# A minibinder interface on a Thermobacillus phage tail terminator

Target sequence: MSEPQNVSINDVRQAVHAALAECFPDVPVLDGEPPEETSPPYFVVQLLESGHVQELGRRYQRQYPFSIQYVDPDAGNEDRYDMADHLSDVLQWIEAAGRPVRGTGMKFRIENQILHFSVEYRIRVWKPVQPDPAMQTLDLKEGVK

Starting binder sequence: YDEEEEEEEAMMRMLEARLRFFERMAKKAKKKGKHGKRRRRRFRSTPRAARILRAIIRLLRSH

Predicted complex (target, then binder):
Amino acid sequence: MSEPQNVSINDVRQAVHAALAECFPDVPVLDGEPPEETSPPYFVVQLLESGHVQELGRRYQRQYPFSIQYVDPDAGNEDRYDMADHLSDVLQWIEAAGRPVRGTGMKFRIENQILHFSVEYRIRVWKPVQPDPAMQTLDLKEGVK
Amino acid sequence: YDEEEEEEEAMMRMLEARLRFFERMAKKAKKKGKHGKRRRRRFRSTPRAARILRAIIRLLRSH
């Protein structure tokens, strides 16, 4: 158990890549635009409208939506549906910076012989408020009592 | 309440789900004699035993 709780965007990206590579070792995992000479099959992992969504006050939740494209022109749609099931199982849990993170909002679509799978990971982030000088003094008094 | 206990439970669920996934895939590979792919298999999967063993050790240390 580690004290640090800051899971970065790159930690989550790496965890998605690692989960795919671990579970589908025969399928290369590309980050963003595939190189011009990429031959199928492959996954393309893309972080979508990534950003921060503030829930309330000083506490907020970062939402990291990912798109995973499975590109295999030789596959049939039955194979693509099988892959969607596999991706749901694999991406339900990833390990980011040693911590388990659950995937949510899963959905998929097949367009032009490409499986497009979507999943979102939500990371709790703590942002301390700059305390007033009086509040800092109050904290010290509380600790003495 | 203890955030560490909740995270340990989530880790357990993750490990169990992943082990079930691999067991399912291993059984499927044994039953299927049919590969639809034309590409040669160049890369052989390394055994996942070391990863599973590490997960089990981590689990045992949480108890």

The target was a phage tail terminator family protein from Thermobacillus, possibly a single domain of it, and the binder was a two-helix minibinder of 63 residues. The site spanned helical target residues, including E22, C23, H86, D89 and V90, and strand residues, including W93, E95, R99 and P100. All structures and effects on binding were computed rather than measured.

Each design added substitutions to the best binder so far, called the working design, and was compared with it. Residues belong to the binder unless assigned to the target.

## The first helix and the surface around target C23

One would expect the R18K + F43L variant to bind more weakly than the starting design. R18 had formed a salt bridge with target E22, rested against target C23 and hydrogen-bonded to the backbone of target V90 and W93, whereas F43 only grazed target D26. The variant could not be placed reliably on the target. Lysine keeps the charge but lacks arginine's branched array of hydrogen-bond donors, a plausible cause, although F43L was not tested separately.

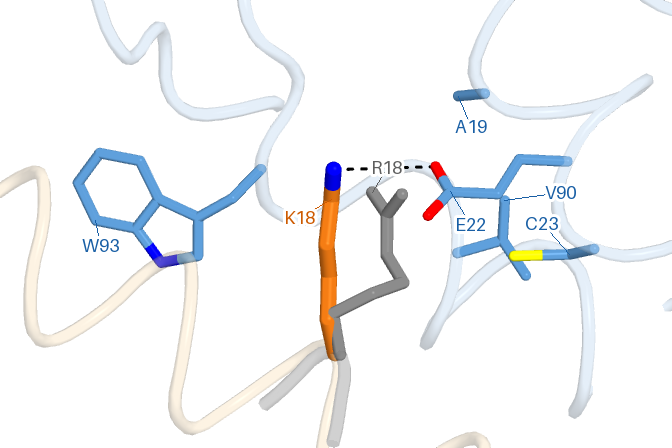
R18K beside target A19, E22, C23, V90 and W93, with the old side chain gray, the new one orange and target residues blue, as in all close-ups. Here and below, any dashes link polar atoms that lie close in one sampled model; some don't hold up in repeat predictions, and the text doesn't count them.

The substitutions R13A + R58K appeared in the model to leave binding essentially unaffected. Alanine still touched target W93, as R13 had, and position 58, in the second helix, made no lasting contact in either form. A long, charged side chain thus seemed dispensable at position 13. The starting design was retained.

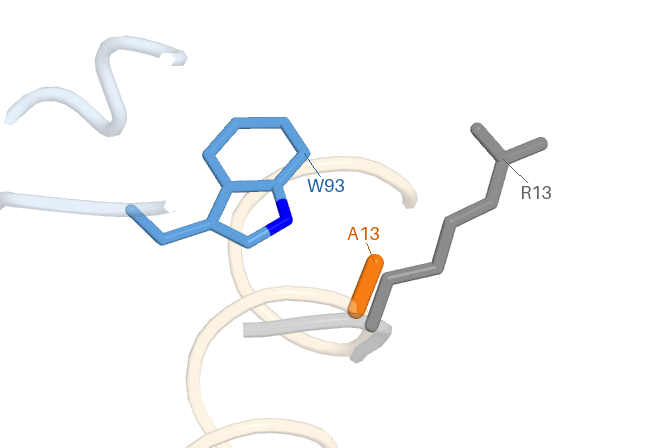
R13A beside target W93.

The binder bearing E3Q + F21Y + M25E was predicted to engage the target far less tightly than the working design. F21 had nestled among target C23, F24, H86 and V90, and M25 against target H86, while E3 lay outside the interface. No dependable binding arrangement emerged. A hydroxyl and a carboxylate are both costly to shield from water, which may have disfavored this largely nonpolar contact.

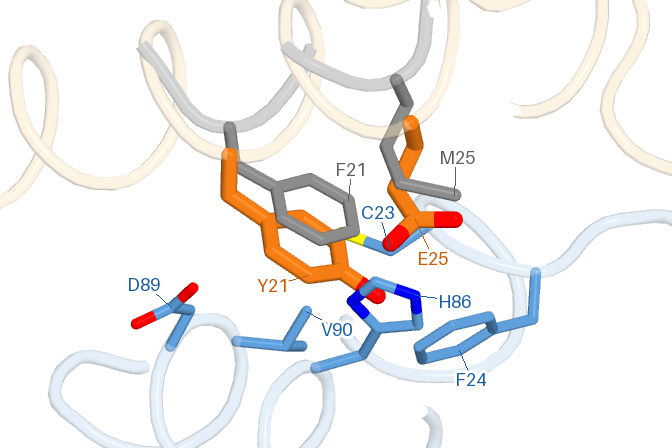
F21Y + M25E, laid onto the earlier design's pose, with target C23, F24, H86, D89 and V90.

For R18I + F21M, the prediction was reduced affinity, and the binder's position became uncertain. Isoleucine could supply none of the polar bonds of R18, and methionine replaced the rigid ring beside target C23 and F24 with a flexible chain. Either change could have been responsible.

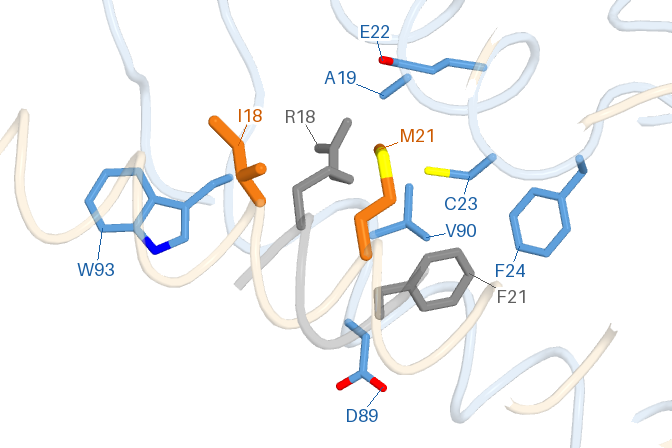
R18I + F21M, laid onto the earlier design's pose, with target A19, E22, C23, F24, D89, V90 and W93.

The M25E + R61E variant would be expected to bind more weakly, and it had no well-defined placement. Since R61 had made no persistent contact, suspicion fell on the charge introduced where M25 met target H86. However, both substitutions made the binder more negative, which might also have mattered at a site rich in acidic residues.

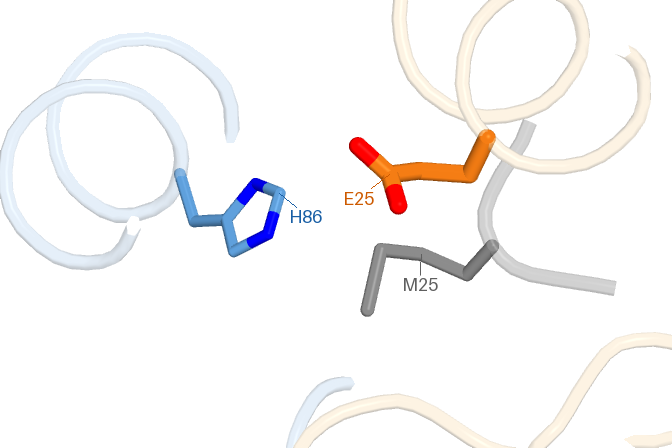
M25E beside target H86.

When E7L + R24Y was modeled, it appeared to impair binding. E7 had lain against target R99 and P100 and paired with the arginine's charge, while R24 had formed a salt bridge with target D89. Neither neutral replacement could preserve such pairing, a possible reason why no credible complex was obtained.

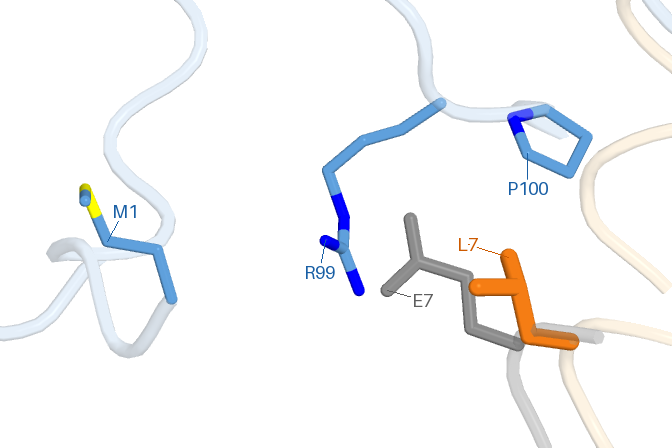
E7L beside target M1, R99 and P100.

With E7W + R18Y + R58E, the binder was predicted to hold the target far less tightly. Bulky aromatic rings replaced the charged partners of target R99 and E22, and tyrosine was unlikely to reproduce the backbone hydrogen bonds of R18. R58 had been away from the interface. The binding arrangement was unresolved, and the starting sequence remained the working design.

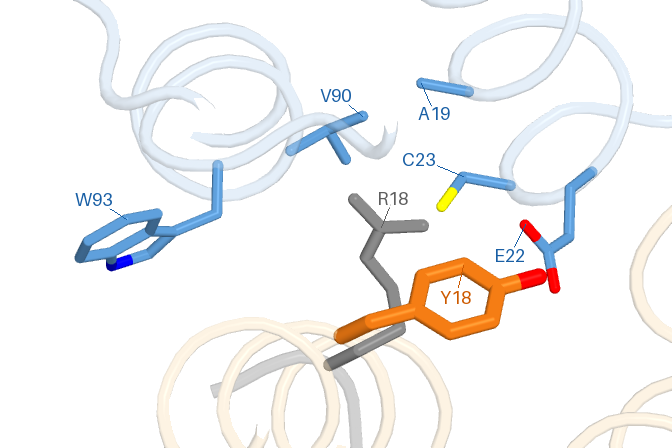
R18Y, laid onto the earlier design's pose, with target A19, E22, C23, V90 and W93.

## The first helix and the strands bearing target W93 and P100

A10D + R13Q was predicted to enhance affinity and became the working design. Near the start of the first helix, D10 lay against target W93 and P100 just as alanine had, and Q13 preserved the contact with target W93. Elsewhere, K28 gained a salt bridge with target D82. The unchanged local contacts did not explain the gain, although a small shift of the helix might have.

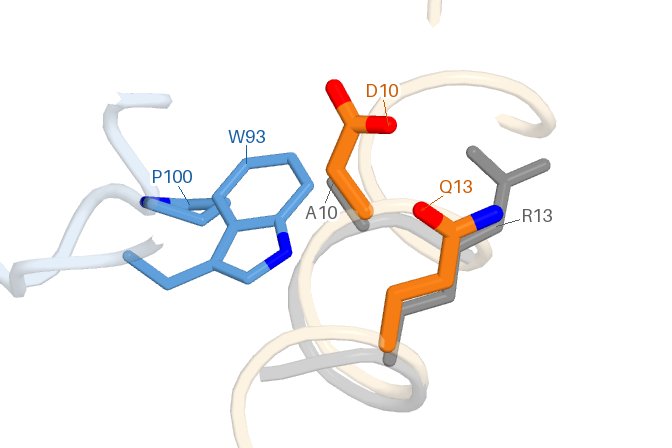
A10D + R13Q beside target W93 and P100.

One would expect D10Y + M11L + R41T to bind far more weakly than this new working design. Tyrosine may have been too large for the space by target W93 and P100, which had accommodated alanine and aspartate. Leucine also reshaped the side chain that M11 presented to target P100, and threonine removed a salt bridge between R41, in the second helix, and target D72. With no trustworthy placement, these effects could not be separated.

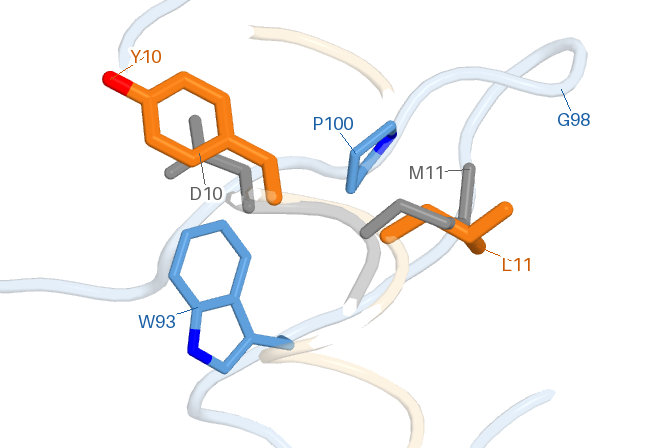
D10Y + M11L beside target W93, G98 and P100.

Modeling M14L + R41A suggested little change in binding. Leucine covered the same target residues as methionine, namely W93, I94, E95 and P100, consistent with a site suited to a medium-sized hydrophobic side chain. A41 lost the bridge to target D72 and only brushed target D26, so that bridge appeared nonessential. Neither substitution was adopted at this stage.

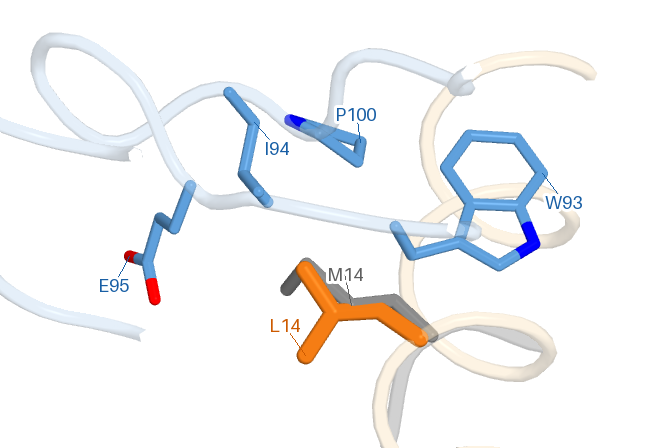
M14L beside target W93, I94, E95 and P100.

The binder carrying M11L + F22K was predicted to engage the target far less tightly, and its position could not be established. F22 had rested on target C23, where a charged lysine would probably be a poor replacement for a nonpolar ring. Yet M11L, facing target P100, had now appeared in two strongly disfavored designs and could not be assumed harmless.

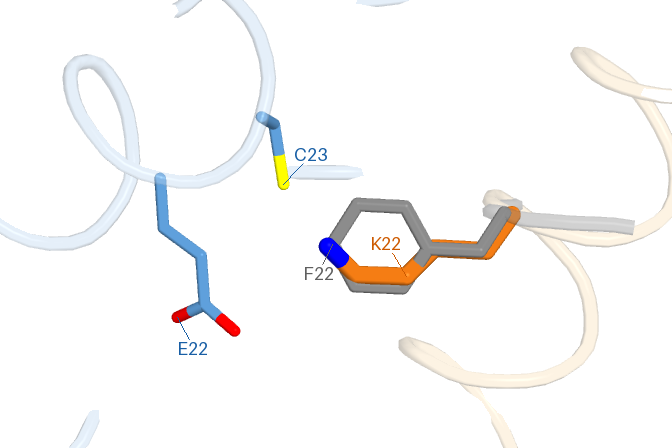
F22K beside target E22 and C23.

The computed effect of F21L + F22D + M25K was a large loss of affinity. Both aromatic rings over target C23 were removed, aspartate was introduced near acidic target E22, and lysine replaced the methionine against target H86. The resulting loss of nonpolar surface could explain why no stable arrangement was found.

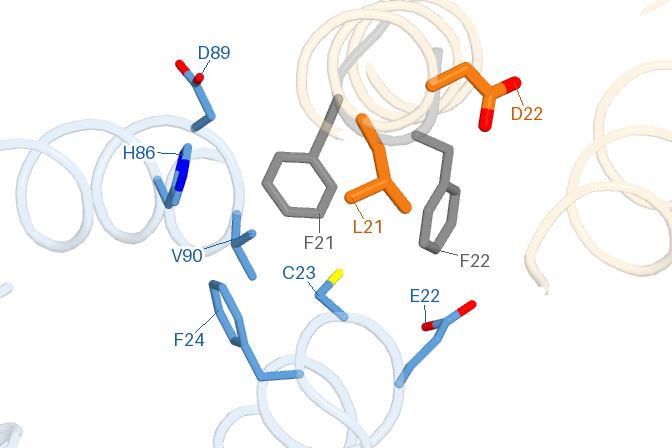
F21L + F22D, laid onto the earlier design's pose, with target E22, C23, F24, H86, D89 and V90.

The M14L + R24K + A49K variant would be expected to bind more tightly, and it was carried forward. L14 kept methionine's contacts around target W93, and K24 maintained the salt bridge with target D89. In the second helix, K49 reached the backbone of target E22 with a hydrogen bond that alanine's side chain could not make. M11 also gained contact with target E95, while K28 lost its bridge to target D82. The new hydrogen bond was a plausible contributor, although its effect was not isolated.

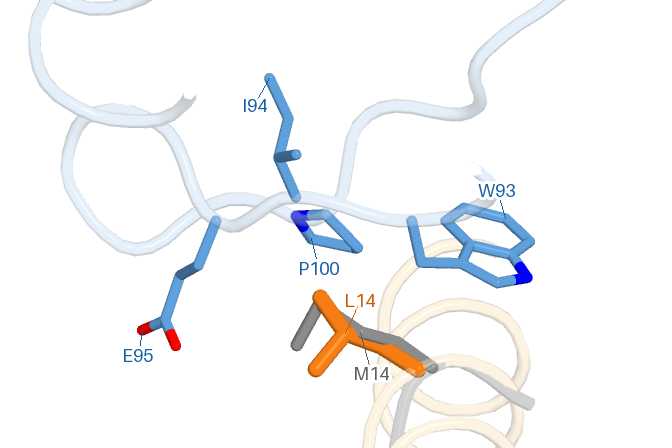
M14L beside target W93, I94, E95 and P100.

In the model, Q13F + R18I appeared to impair binding severely, leaving no convincing complex. Phenylalanine added bulk where Q13 had touched target W93, and isoleucine removed the bonds from R18 to target E22 and the backbone of target V90 and W93. Every design replacing R18 had fared worse, which implicated the arginine even though it was never changed alone.

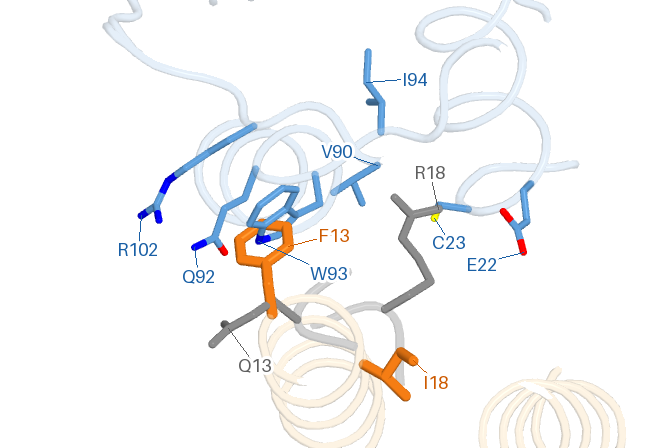
Q13F + R18I, laid onto the earlier design's pose, with target E22, C23, V90, Q92, W93, I94 and R102.

## The second helix and the flanking contacts

The binder bearing R41Y + K49H was predicted to bind far less tightly than the working design, and its placement was uncertain. By then R41 only skimmed target D26, while K49 bonded to the backbone of target E22. Histidine may have been too short for that bond, but these modest contacts did not fully explain so large a loss.

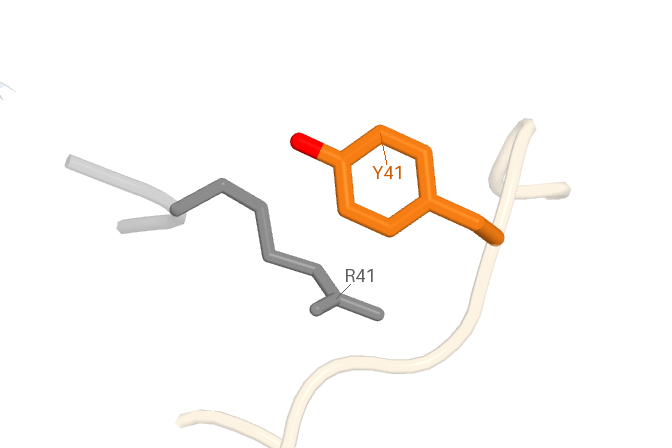
R41Y, laid onto the earlier design's pose, with no target residue close enough to be drawn.

For F21T + F22I + R40Y, the calculation indicated sharply reduced affinity. T21 still touched target C23 and V90 but lost target F24 and H86, while I22 kept target C23 but lost target E22. Position 40 stayed clear of the target. New contacts of R18 with target A19, M25 with target F24 and K28 with target D82 evidently did not compensate. The smaller, branched side chains probably covered the patch less completely than the rings had.

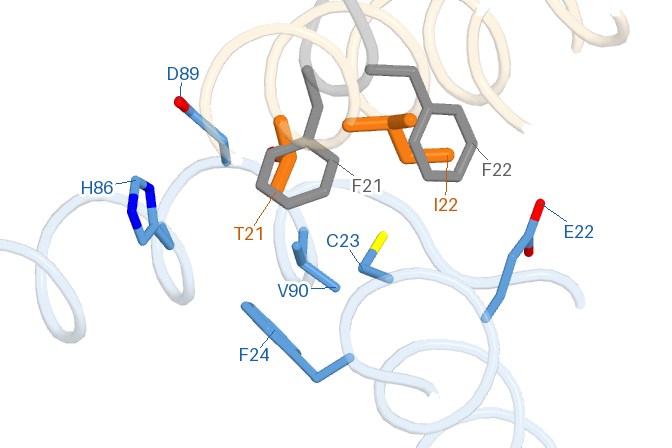
F21T + F22I beside target E22, C23, F24, H86, D89 and V90.

One would expect R40F + R44I + K49L to bind more weakly. Positions 40 and 44 made no sustained contact before or after, and leucine lost the hydrogen bond from K49 to target E22, although F43 gained contact with target C23. The lost bond, or the removal of positive charge near an acidic surface, could account for the decline.

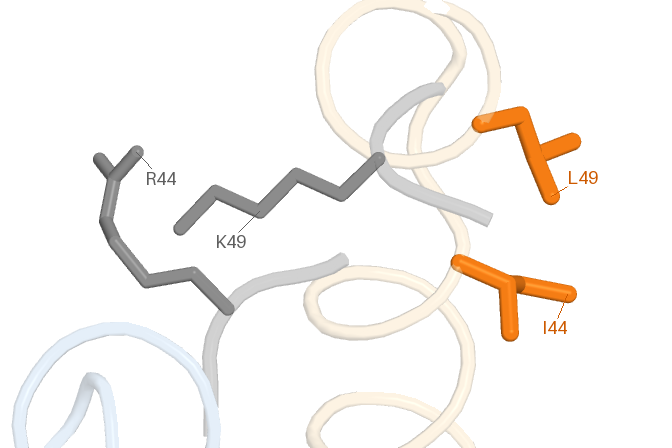
K49L + R44I, with the old binder laid onto the new pose and no target residue close enough to be drawn.

The modeled pair E7H + K49S appeared to weaken binding. H7 remained against target P100 but lost both the packing and the salt bridge with target R99, and S49 no longer reached the backbone of target E22. Both positions thus gave up a polar interaction, and either loss may have mattered.

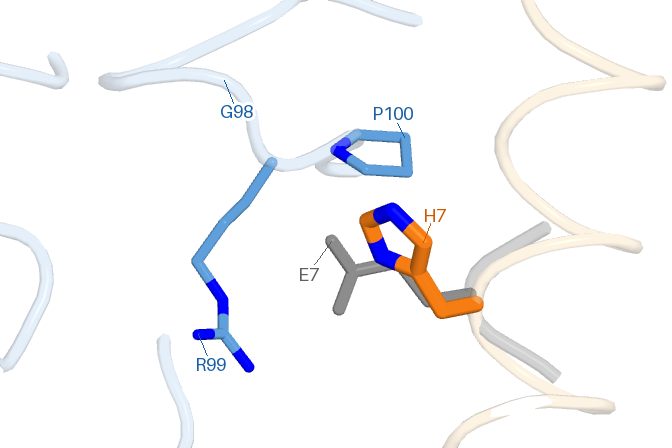
E7H beside target G98, R99 and P100.

The binder bearing M25V + H63M was predicted to engage the target more tightly and became the working design. V25 made only glancing contact with target H86, where methionine had packed, and position 63, at the binder's end, remained out of contact. Elsewhere, F21 gained contact with target D89, H35 hydrogen-bonded to target D79, and R38 formed a salt bridge with target D72. A smaller, still nonpolar residue at position 25 may have let the helices settle differently, although H63M could not be excluded as a cause.

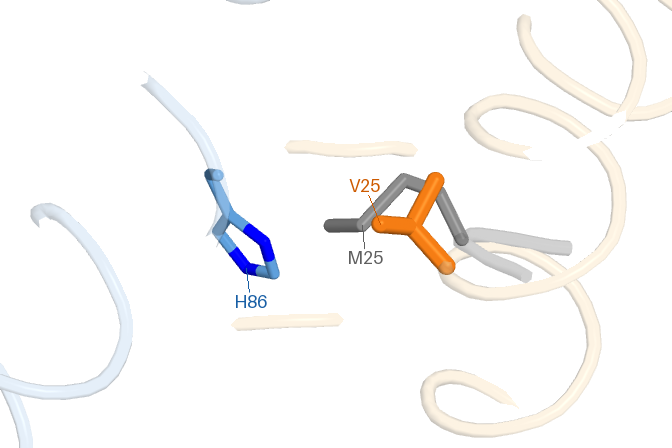
M25V beside target H86.

## The interface as a whole

The best design overall carried A10D + R13Q + M14L + R24K + M25V + A49K + H63M. It was predicted to bind far more tightly than the starting design, with a confidently modeled interface.

Final binder sequence: YDEEEEEEEDMMQLLEARLRFFEKVAKKAKKKGKHGKRRRRRFRSTPRKARILRAIIRLLRSM

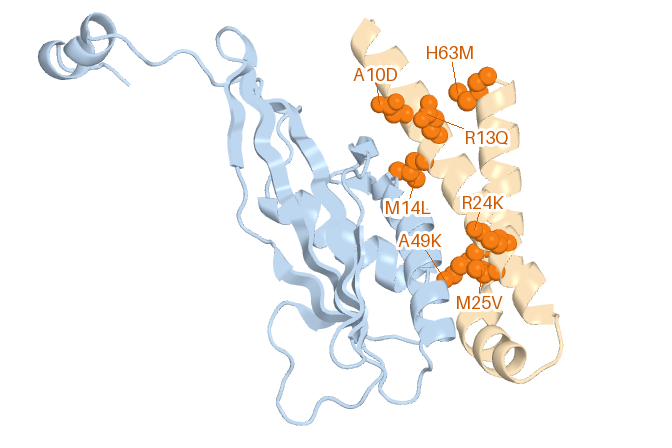
The final complex, with the target pale blue, the binder pale orange and side chains differing from the start shown as orange spheres.

The predictions favored a first helix built around R18, bonded to target E22 and the backbone of target V90 and W93, with phenylalanines at 21 and 22 covering the patch around target C23. Along the target's strands, they favored glutamate at 7 near target R99, a compact residue at 10, methionine at 11, and leucine or methionine at 14, while position 13 accepted arginine, alanine or glutamine. Position 24 suited a positive charge facing target D89, and position 25 a nonpolar side chain such as valine.

In the second helix, the predictions favored lysine at 49, reaching the backbone of target E22. The final model also paired R38 with target D72 and D79, R39 with target D82 and R42 with target D26, and placed F43 against target F24, although the individual value of these contacts was untested.

Because substitutions always came in groups, the features to avoid were inferred from recurring patterns. The predictions disfavored designs that replaced R18, F21, F22 or K49, put a charge at 25 or leucine at 11, or introduced large aromatic residues at 7, 10 or 13.